# Designing a minibinder against structural protein P5

The target is bacterial structural protein P5.

Target sequence: MKSRGLRNNNPLNIRHSGEKFQGEIKGKDKSFKTFSSLPYGYRASFVILGTYLSHGLNTVEKIITHWAPSTENDTESYIAHVERWSGVPRNKELTARDGSEYILIVAAMSFVENGQNADISAVQAGLNLQTKIKIQ

Starting binder sequence: MEEMSEFEKQMLQFLEFVLQFLIQRSEDPEELKKMLANLEGVKRGEPDSLRKFKRSVFKELGKGDTEENLNREITEEEAGEFIKKLRERQ

Structure prediction before any mutation:
């Protein structure tokens, strides 16, 4: 009984693009990337959030606005859920050393996208597989 | 015996994630471990575990463990504030 994102090992529903991430494989989903394992799907998510950070998208509000640029009501609901579930205030400025906050943010986004709890081991493995965001 | 709503089940699952995360990073995790054990008891159908967990939540929020509070769902806002307060104590 897995959501679309979890079936693709792509828990944050990263769309097809010209960019390929480590662990990305050819899948059957026409809209969303497929990864060989769940840790690689989370890794790609952390890589993207690290790129957001380098471009000044360094708060929950800015992250979600760019991740889910839908109608204001959908985006606000997403921001509110991530803020509440992560315990990270929406306007708190993040740095590359705030990996603990990013773990909670990614877990909350995964919960919003999939309607079920993230696997903490997979999320932590995803963080450990990339170098843009670190726990200090 | 009241059945939990889907919302409450999902909320408790996410609180389990948060507790596991905090336990791994806490210098004194014993209170957090008790909270997690109560959530595990809820999953096993133990009759007192949900009330024990709710006592911990409402104590953290400063709202008291009245019968009214223990017999209702924790709100989304309360869950978020609970997480915030737990993180602030770590």
């Amino acid at each position: 009984m897995k959501s679309r994102g979890l079936r693709n090992n792509n828990p944050l529903n990263i769309r097809h693009s010209g960019e390929k991430f480590q662990g990305e494989i050819k899948g059957k989903d026409k809209s969303f990337k497929t990864f060989s394992s769940l840790p690689y799907g989370y890794r790609a998510s952390f890589v993207i959030l690290g790129t957001y950070l380098s471009h000044g998208l360094n708060t929950v509000e800015k992250i979600i606005t760019h991740w889910a640029p839908s109608t204001e009501n959908d985006t606000e609901s997403y921001i509110a859920h991530v803020e509440r579930w992560s315990g990270v205030p929406r306007n708190k400025e993040l740095t590359a050393r705030d990996g603990s906050e990013y773990i909670l943010i990614v877990a909350a986004m995964s919960f919003v996208e999939n309607g079920q709890n993230a696997d903490i081991s997979a999320v932590q493995a995803g963080l450990n597989l990339q170098t843009k965001i670190k726990i200090q | 015996m009241e059945e939990m709503s889907e919302f409450e089940k999902q909320m408790l699952q996410f609180l389990e994630f948060v507790l596991q995360f905090l336990i791994q990073r806490s210098e004194d995790p014993e209170e957090l471990k008790k909270m997690l054990a109560n959530l595990e008891g809820v999953k096993r159908g133990e009759p007192d575990s949900l009330r024990k967990f709710k006592r911990s939540v409402f104590k953290e929020l400063g709202k008291g463990d009245t019968e009214e509070n223990l017999n209702r769902e924790i709100t989304e806002e309360e869950a978020g504030e609970f997480i915030k307060k737990l993180r602030e104590r770590q």

Every structure and effect described here comes from computational prediction rather than measurement.

## 1. Binder positions 7, 21 and 84

Mutating phenylalanine 7 to glutamate, phenylalanine 21 to tyrosine and lysine 84 to arginine brings a predicted gain in complex formation over the starting binder. Tyr21 keeps the old ring's contacts with target Ser100 and Ile103 but trades Leu104 for Ile120. Binder Arg84 only grazes target Gly87, and position 7 makes no lasting contact before or after. Elsewhere, binder Phe17 gains packing against target Leu104. No mutation can be credited alone, and all three carry forward as the baseline.

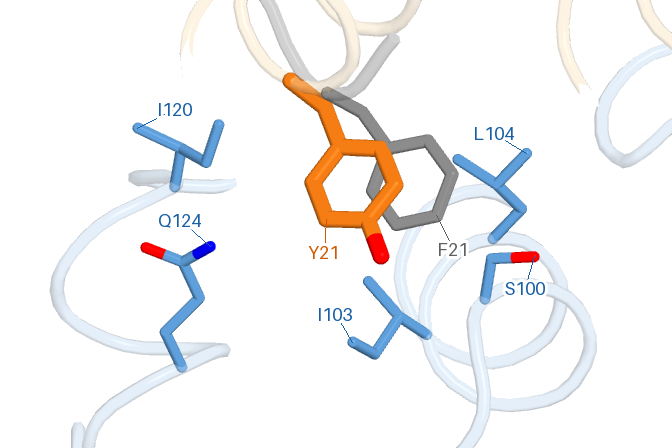
Phenylalanine 21 to tyrosine beside target Ser100, Ile103, Leu104 and Ile120, with the old side chain gray, the new one orange and target residues blue. These views use one predicted model apiece and draw its polar contacts as dashes; the text counts only contacts that most of the models share.

## 2. Binder position 14

The binding prediction for phenylalanine 14 to leucine is a large loss. Phe14, on the binder's first helix, lies against target Trp85, Ala107, Ala108 and Phe111. Leucine keeps the aromatic partners but loses the alanines, suggesting that a hydrophobic side chain also needs enough reach to fill this site. The baseline stands.

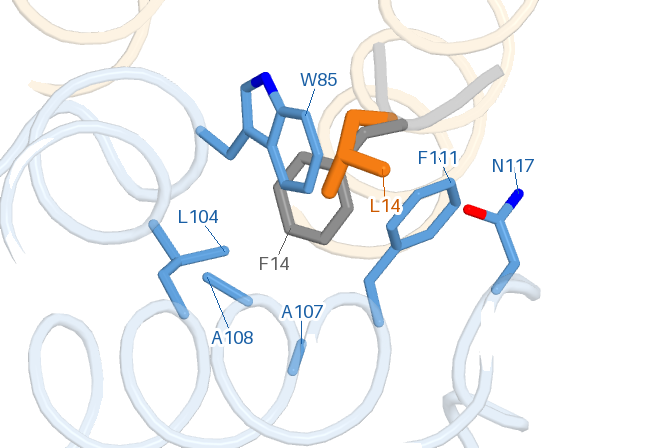
Phenylalanine 14 to leucine among target Trp85, Ala107, Ala108 and Phe111.

## 3. Binder positions 10, 17 and 83

The binder bearing glutamine 10 to tyrosine, phenylalanine 17 to tryptophan and isoleucine 83 to methionine is predicted to engage the target far less tightly than the baseline. Trp17 retains the old packing and adds a hydrogen bond to the backbone of target Ala118. However, Met83 loses target Gly87, and binder Gln24 loses its hydrogen bond to target Gln124. The variant is dropped, with the cause unresolved.

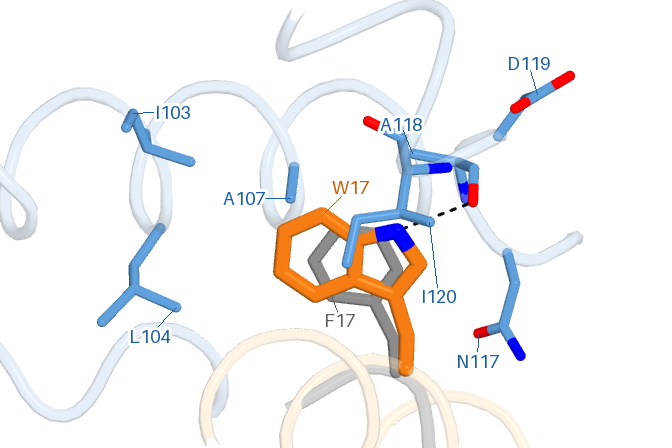
Phenylalanine 17 to tryptophan near target Leu104, Ala107, Ala118 and Ile120.

## 4. Binder positions 14, 80 and 84

With phenylalanine 14 to asparagine, glycine 80 to aspartate and arginine 84 to tyrosine, binding is expected to be much looser than the baseline's. The binder cannot be placed reliably, so its new contacts are unknown. A small polar amide plausibly suits the hydrophobic site of Phe14 poorly, though the other mutations may contribute. None is kept.

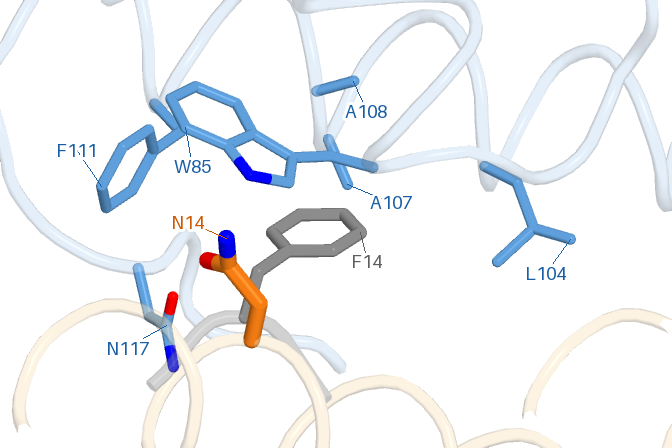
Phenylalanine 14 to asparagine, with target Trp85, Ala107, Ala108 and Phe111.

## 5. Binder positions 14, 21 and 76

Phenylalanine 14 to leucine, tyrosine 21 to phenylalanine and glutamate 76 to isoleucine together cause a large predicted loss in complex formation. No dependable bound arrangement emerges. Leu14 is already costly alone, and isoleucine cannot form the salt bridge that binder Glu76 makes with target Arg84. The baseline is unchanged.

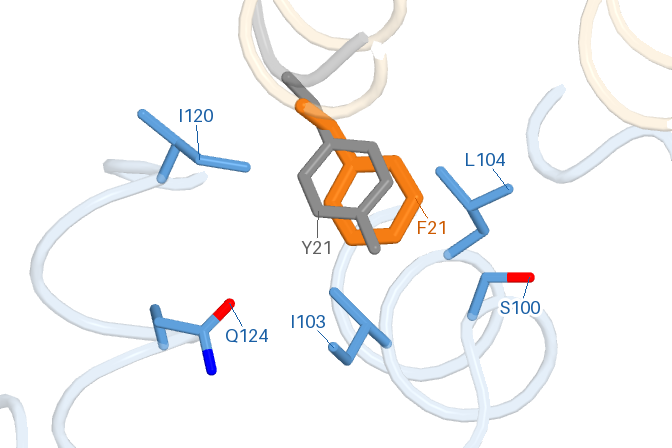
Tyrosine 21 to phenylalanine, with target Ser100, Ile103 and Ile120.

## 6. Binder positions 17, 76 and 80

For phenylalanine 17 to tryptophan, glutamate 76 to arginine and glycine 80 to tyrosine, the computed verdict on binding is a large loss. The geometry is too uncertain to explain it. Arg76 might repel target Arg84, and Tyr80 might crowd a spot where glycine already skims the target. This variant is set aside.

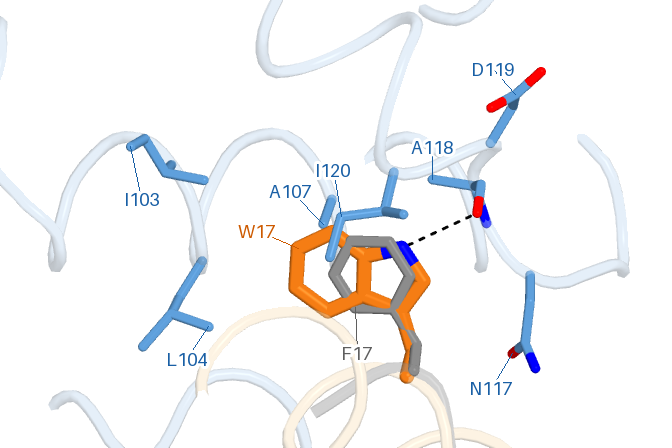
Phenylalanine 17 to tryptophan, with target Leu104, Asn117, Ala118 and Ile120.

## 7. Binder positions 17, 76 and 84

A binder carrying phenylalanine 17 to glutamate, glutamate 76 to phenylalanine and arginine 84 to glutamate is modelled as binding far less tightly than the baseline, and is discarded. Its placement is unreliable. In the baseline, Phe17 rests on target Leu104, Ala107, Ala118 and Ile120. Burying a carboxylate on that nonpolar surface is probably costly, and Phe76 also forfeits the salt bridge.

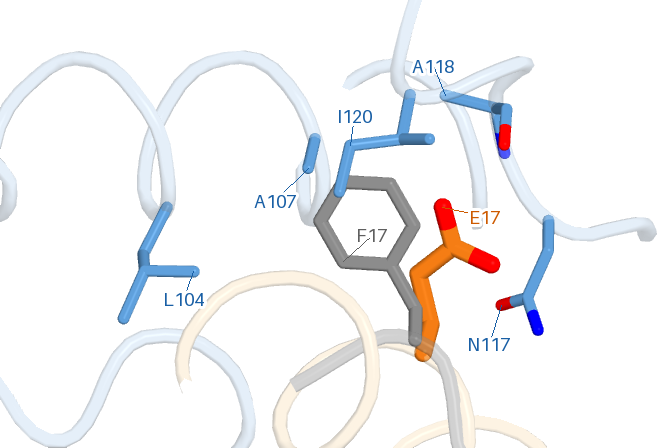
Phenylalanine 17 to glutamate, superimposed on the earlier design's bound position, with target Leu104, Ala107, Ala118 and Ile120.

## 8. Binder positions 10, 66 and 84

Glutamine 10 to arginine, threonine 66 to serine and arginine 84 to lysine give a complex predicted to be looser than the baseline. Arg10 still meets target Phe111, loop position 66 has no persistent contact in either form, and binder Lys84 sits more fully against target Gly87 than arginine does. These contacts do not explain the loss. The baseline remains.

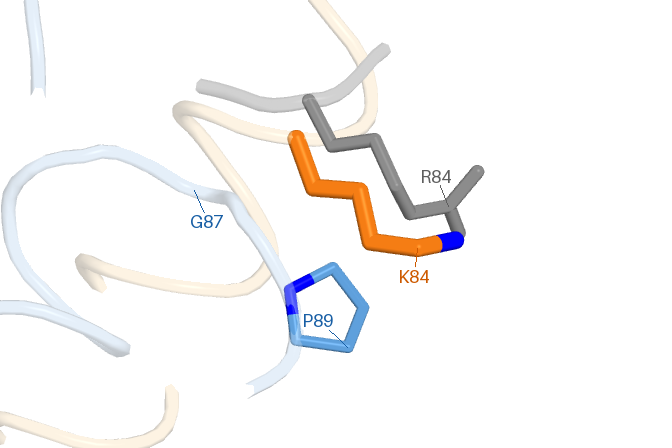
Binder arginine 84 to lysine beside target Gly87 and Pro89.

## 9. Binder position 14

The predicted consequence of phenylalanine 14 to tyrosine is a large loss in complex formation. Tyr14 hydrogen-bonds to the backbone of target Trp85 and Leu104 but gives up packing against Ala108 and Phe111. Binder Gln24 also loses its bond to target Gln124. The hydroxyl apparently disturbs the ring's fit by more than its new bonds repay, and Phe14 stays.

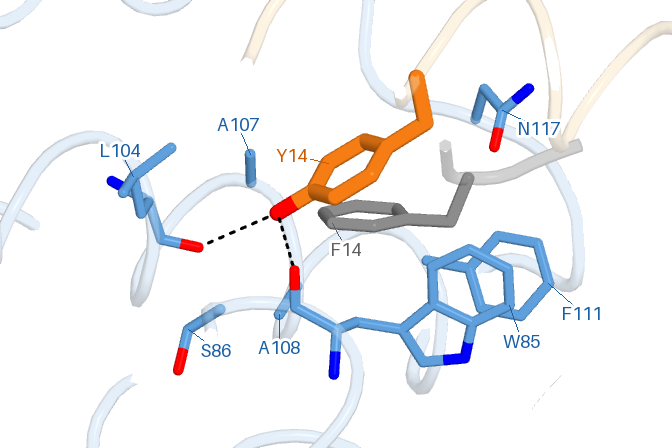
Phenylalanine 14 to tyrosine among target Trp85, Leu104, Ala108 and Phe111.

## 10. Binder position 17

The binding prediction for phenylalanine 17 to glutamate alone is a large loss. As in variant 7, no trustworthy placement results, so this mutation suffices to disrupt the modelled complex. The likely reason is that the patch around target Leu104 and Ile120 offers a charge nothing in exchange for its lost water. Phe17 is retained.

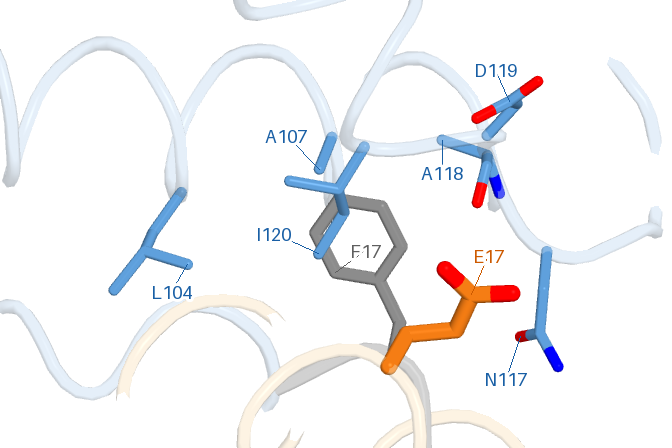
Phenylalanine 17 to glutamate, with target Leu104, Ala107, Ala118 and Ile120.

## 11. Binder position 10

The binder bearing glutamine 10 to tyrosine is predicted to hold the target much less tightly than the baseline. Both side chains contact target Phe111, but the bond between binder Gln24 and target Gln124 disappears. The bulkier ring may shift the first helix, which could also account for part of the loss in variant 3. Gln10 is kept.

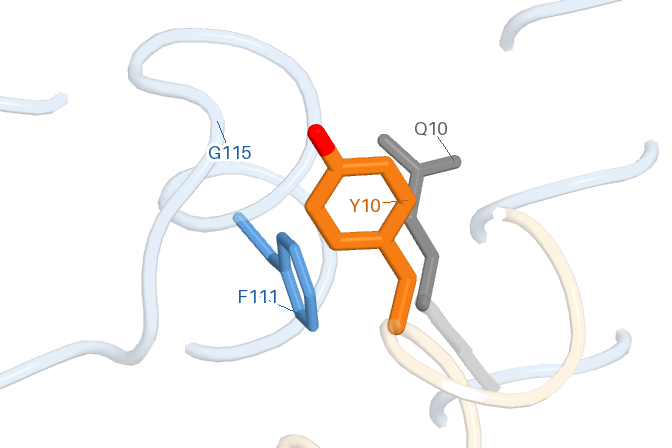
Glutamine 10 to tyrosine beside target Phe111 and Gly115.

## 12. Binder positions 13, 14 and 87

With glutamine 13 to alanine, phenylalanine 14 to tryptophan and arginine 87 to proline, expected binding is far looser than the baseline's. Positions 13 and 14 both lose target Phe111. Pro87 gives up arginine's salt bridge to target Glu101 and its hydrogen bonds to the Ser86 and Gly87 backbone, and may distort the binder's fifth helix. Any of these could matter, and the variant is dropped.

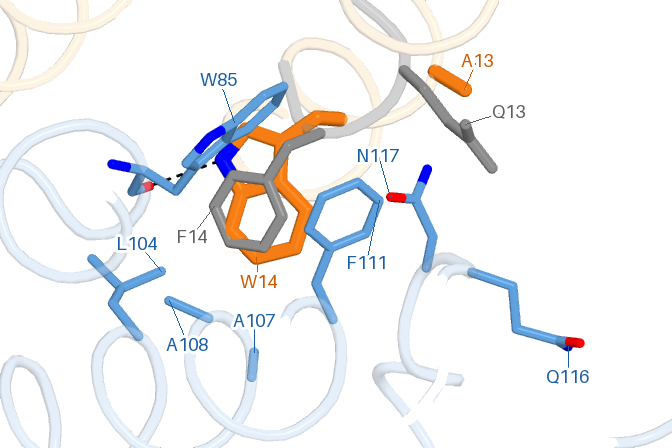
Phenylalanine 14 to tryptophan and glutamine 13 to alanine, with target Trp85, Phe111 and Asn117.

## 13. Binder positions 10, 13 and 87

Combining glutamine 10 to leucine, glutamine 13 to glutamate and arginine 87 to methionine produces a large computed loss in complex formation. Leu10 stays on target Phe111, while Glu13 leaves it but keeps the backbone hydrogen bond with target Asn117. Met87 lies against target Ser100 and Leu104, perhaps a poor exchange for arginine's polar bonds. The baseline holds.

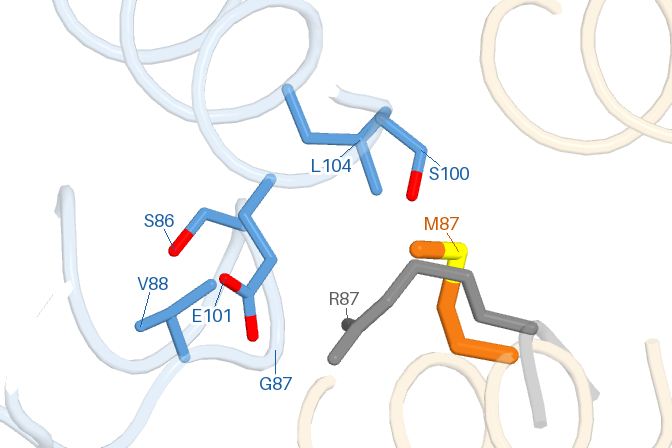
Arginine 87 to methionine near target Ser86, Gly87, Ser100, Glu101 and Leu104.

## 14. Binder positions 13, 17 and 76

For glutamine 13 to asparagine, phenylalanine 17 to asparagine and glutamate 76 to tryptophan, the binding forecast is a large loss. Contacts cannot be assigned with confidence. The result fits a need for a nonpolar residue at position 17, although the acidic partner of target Arg84 is removed too. Nothing carries forward.

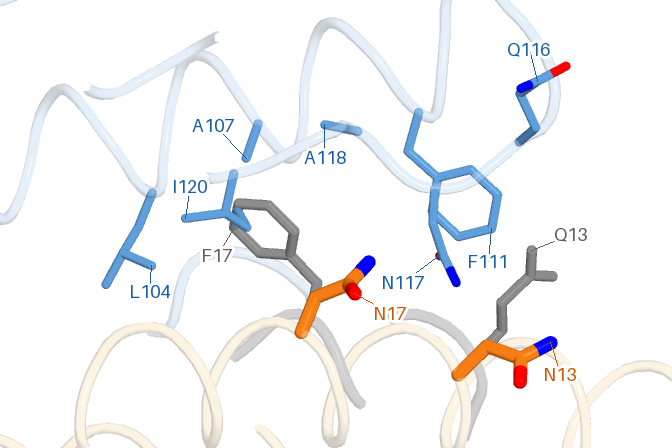
Phenylalanine 17 to asparagine and glutamine 13 to asparagine, with target Leu104, Phe111, Asn117 and Ile120.

## 15. Binder positions 17, 18 and 76

The binder with phenylalanine 17 to glutamine, valine 18 to tyrosine and glutamate 76 to lysine is predicted to engage far less tightly than the baseline, and is not kept. It finds no well-defined orientation. Besides the polar residue at 17 and the reversed charge at 76, Tyr18 may be too large where valine already brushes target Trp85 and Leu104.

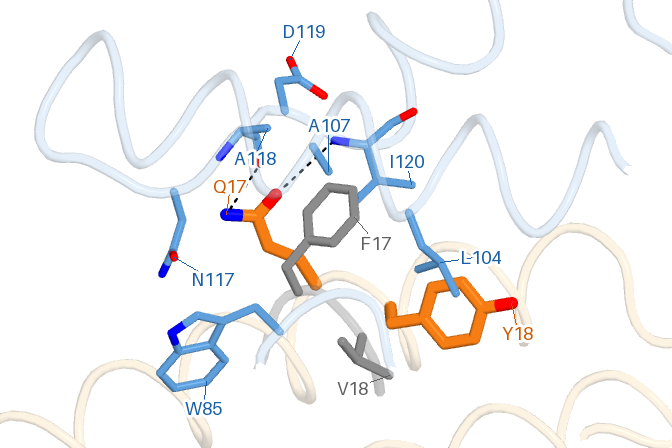
Phenylalanine 17 to glutamine and valine 18 to tyrosine, with target Trp85, Leu104 and Ile120.

## 16. Binder positions 11, 13 and 83

Methionine 11 to glutamine, glutamine 13 to glutamate and isoleucine 83 to methionine give a complex predicted to be tighter than the baseline. Gln11 settles against target Trp85, which Met11 only grazes. Glu13 preserves the contacts with target Phe111 and Asn117, while Met83 touches target Trp85 and Gly87 more lightly than isoleucine does.

Elsewhere, binder Gln10 reaches target Trp85, and binder Glu7 gains a hydrogen bond to target His81 and a salt bridge to target Arg84. Better seating of the first helix may explain the gain. All three mutations enter the baseline, including two seen in losing variants 3 and 13: a combined result does not judge each of its members.

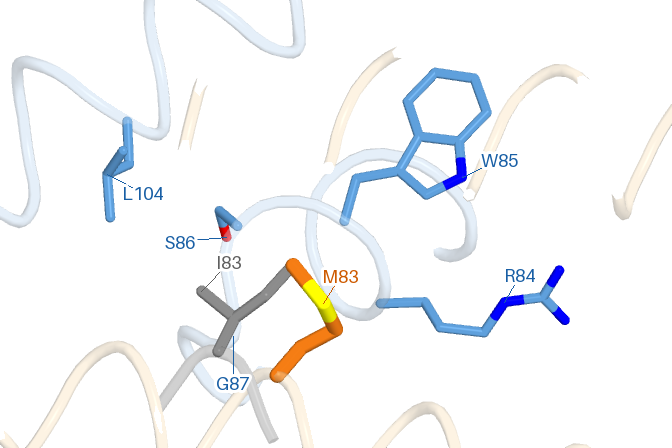
Isoleucine 83 to methionine beside target Arg84, Trp85 and Gly87.

## 17. Binder position 83

Mutating methionine 83 to threonine yields a predicted gain in complex formation over the new baseline. Thr83 rests on target Gly87, replacing methionine's glancing contacts. Binder Glu76 gains packing against target Arg84, although binder Arg87 loses target Val88 and Leu104. A short, branched side chain may fit more neatly against this target loop than a long, flexible one. Thr83 is kept.

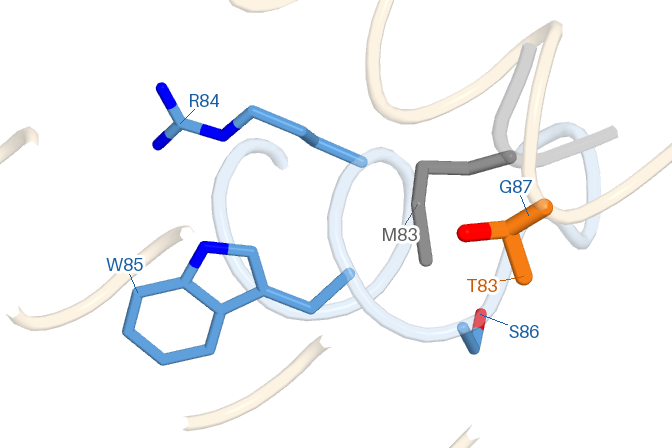
Methionine 83 to threonine beside target Arg84, Trp85, Ser86 and Gly87.

## What the target wants from a binder

Variant 17 is the best design overall, combining the mutations of variants 1, 16 and 17. Its interface is modelled with confidence, and its predicted binding is far better than the starting binder's.

Final sequence: MEEMSEEEKQQLEFLEFVLQYLIQRSEDPEELKKMLANLEGVKRGEPDSLRKFKRSVFKELGKGDTEENLNREITEEEAGEFTRKLRERQ

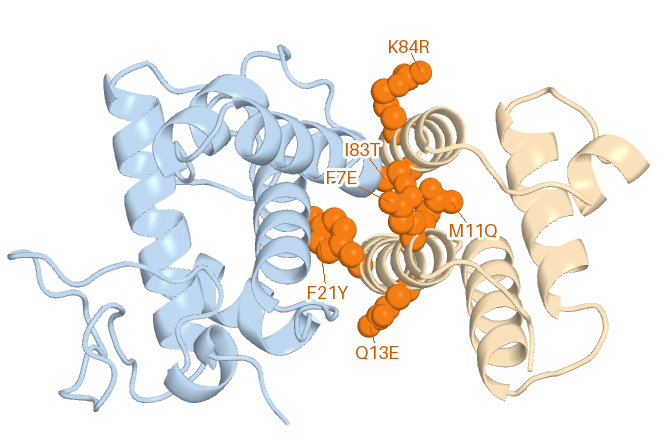
The whole final complex, with the target pale blue, the binder pale orange and side chains that differ from the start as orange spheres.

The predictions favor a hydrophobic core on the binder's first helix: Phe14 against target Trp85, Ala107, Ala108 and Phe111, and Phe17 against target Leu104, Ala107, Ala118 and Ile120. Every variant that replaces either ring fares much worse. Leucine or tyrosine at 14 and glutamate at 17 are each damaging alone, and extra hydrogen bonds are no assurance of improvement.

Around that core, the favored binder places Gln10 against target Trp85 and Phe111, Tyr21 against target Ile103 and Ile120, and Gln24 in a hydrogen bond with target Gln124. Position 13 accommodates glutamine or glutamate. Glu7, Gln11, Glu13, Tyr21 and binder Arg84 are supported only as parts of combinations.

On the fifth helix, the predictions favor threonine over methionine at 83, and they are consistent with a need for complementary charges: binder Glu76 with target Arg84, and binder Arg87 with target Glu101. Neither charge is tested alone, but every variant removing one loses heavily. The modelled results thus argue against breaking those pairs, putting tyrosine at position 10 and, above all, changing the size or polarity of the two central phenylalanines.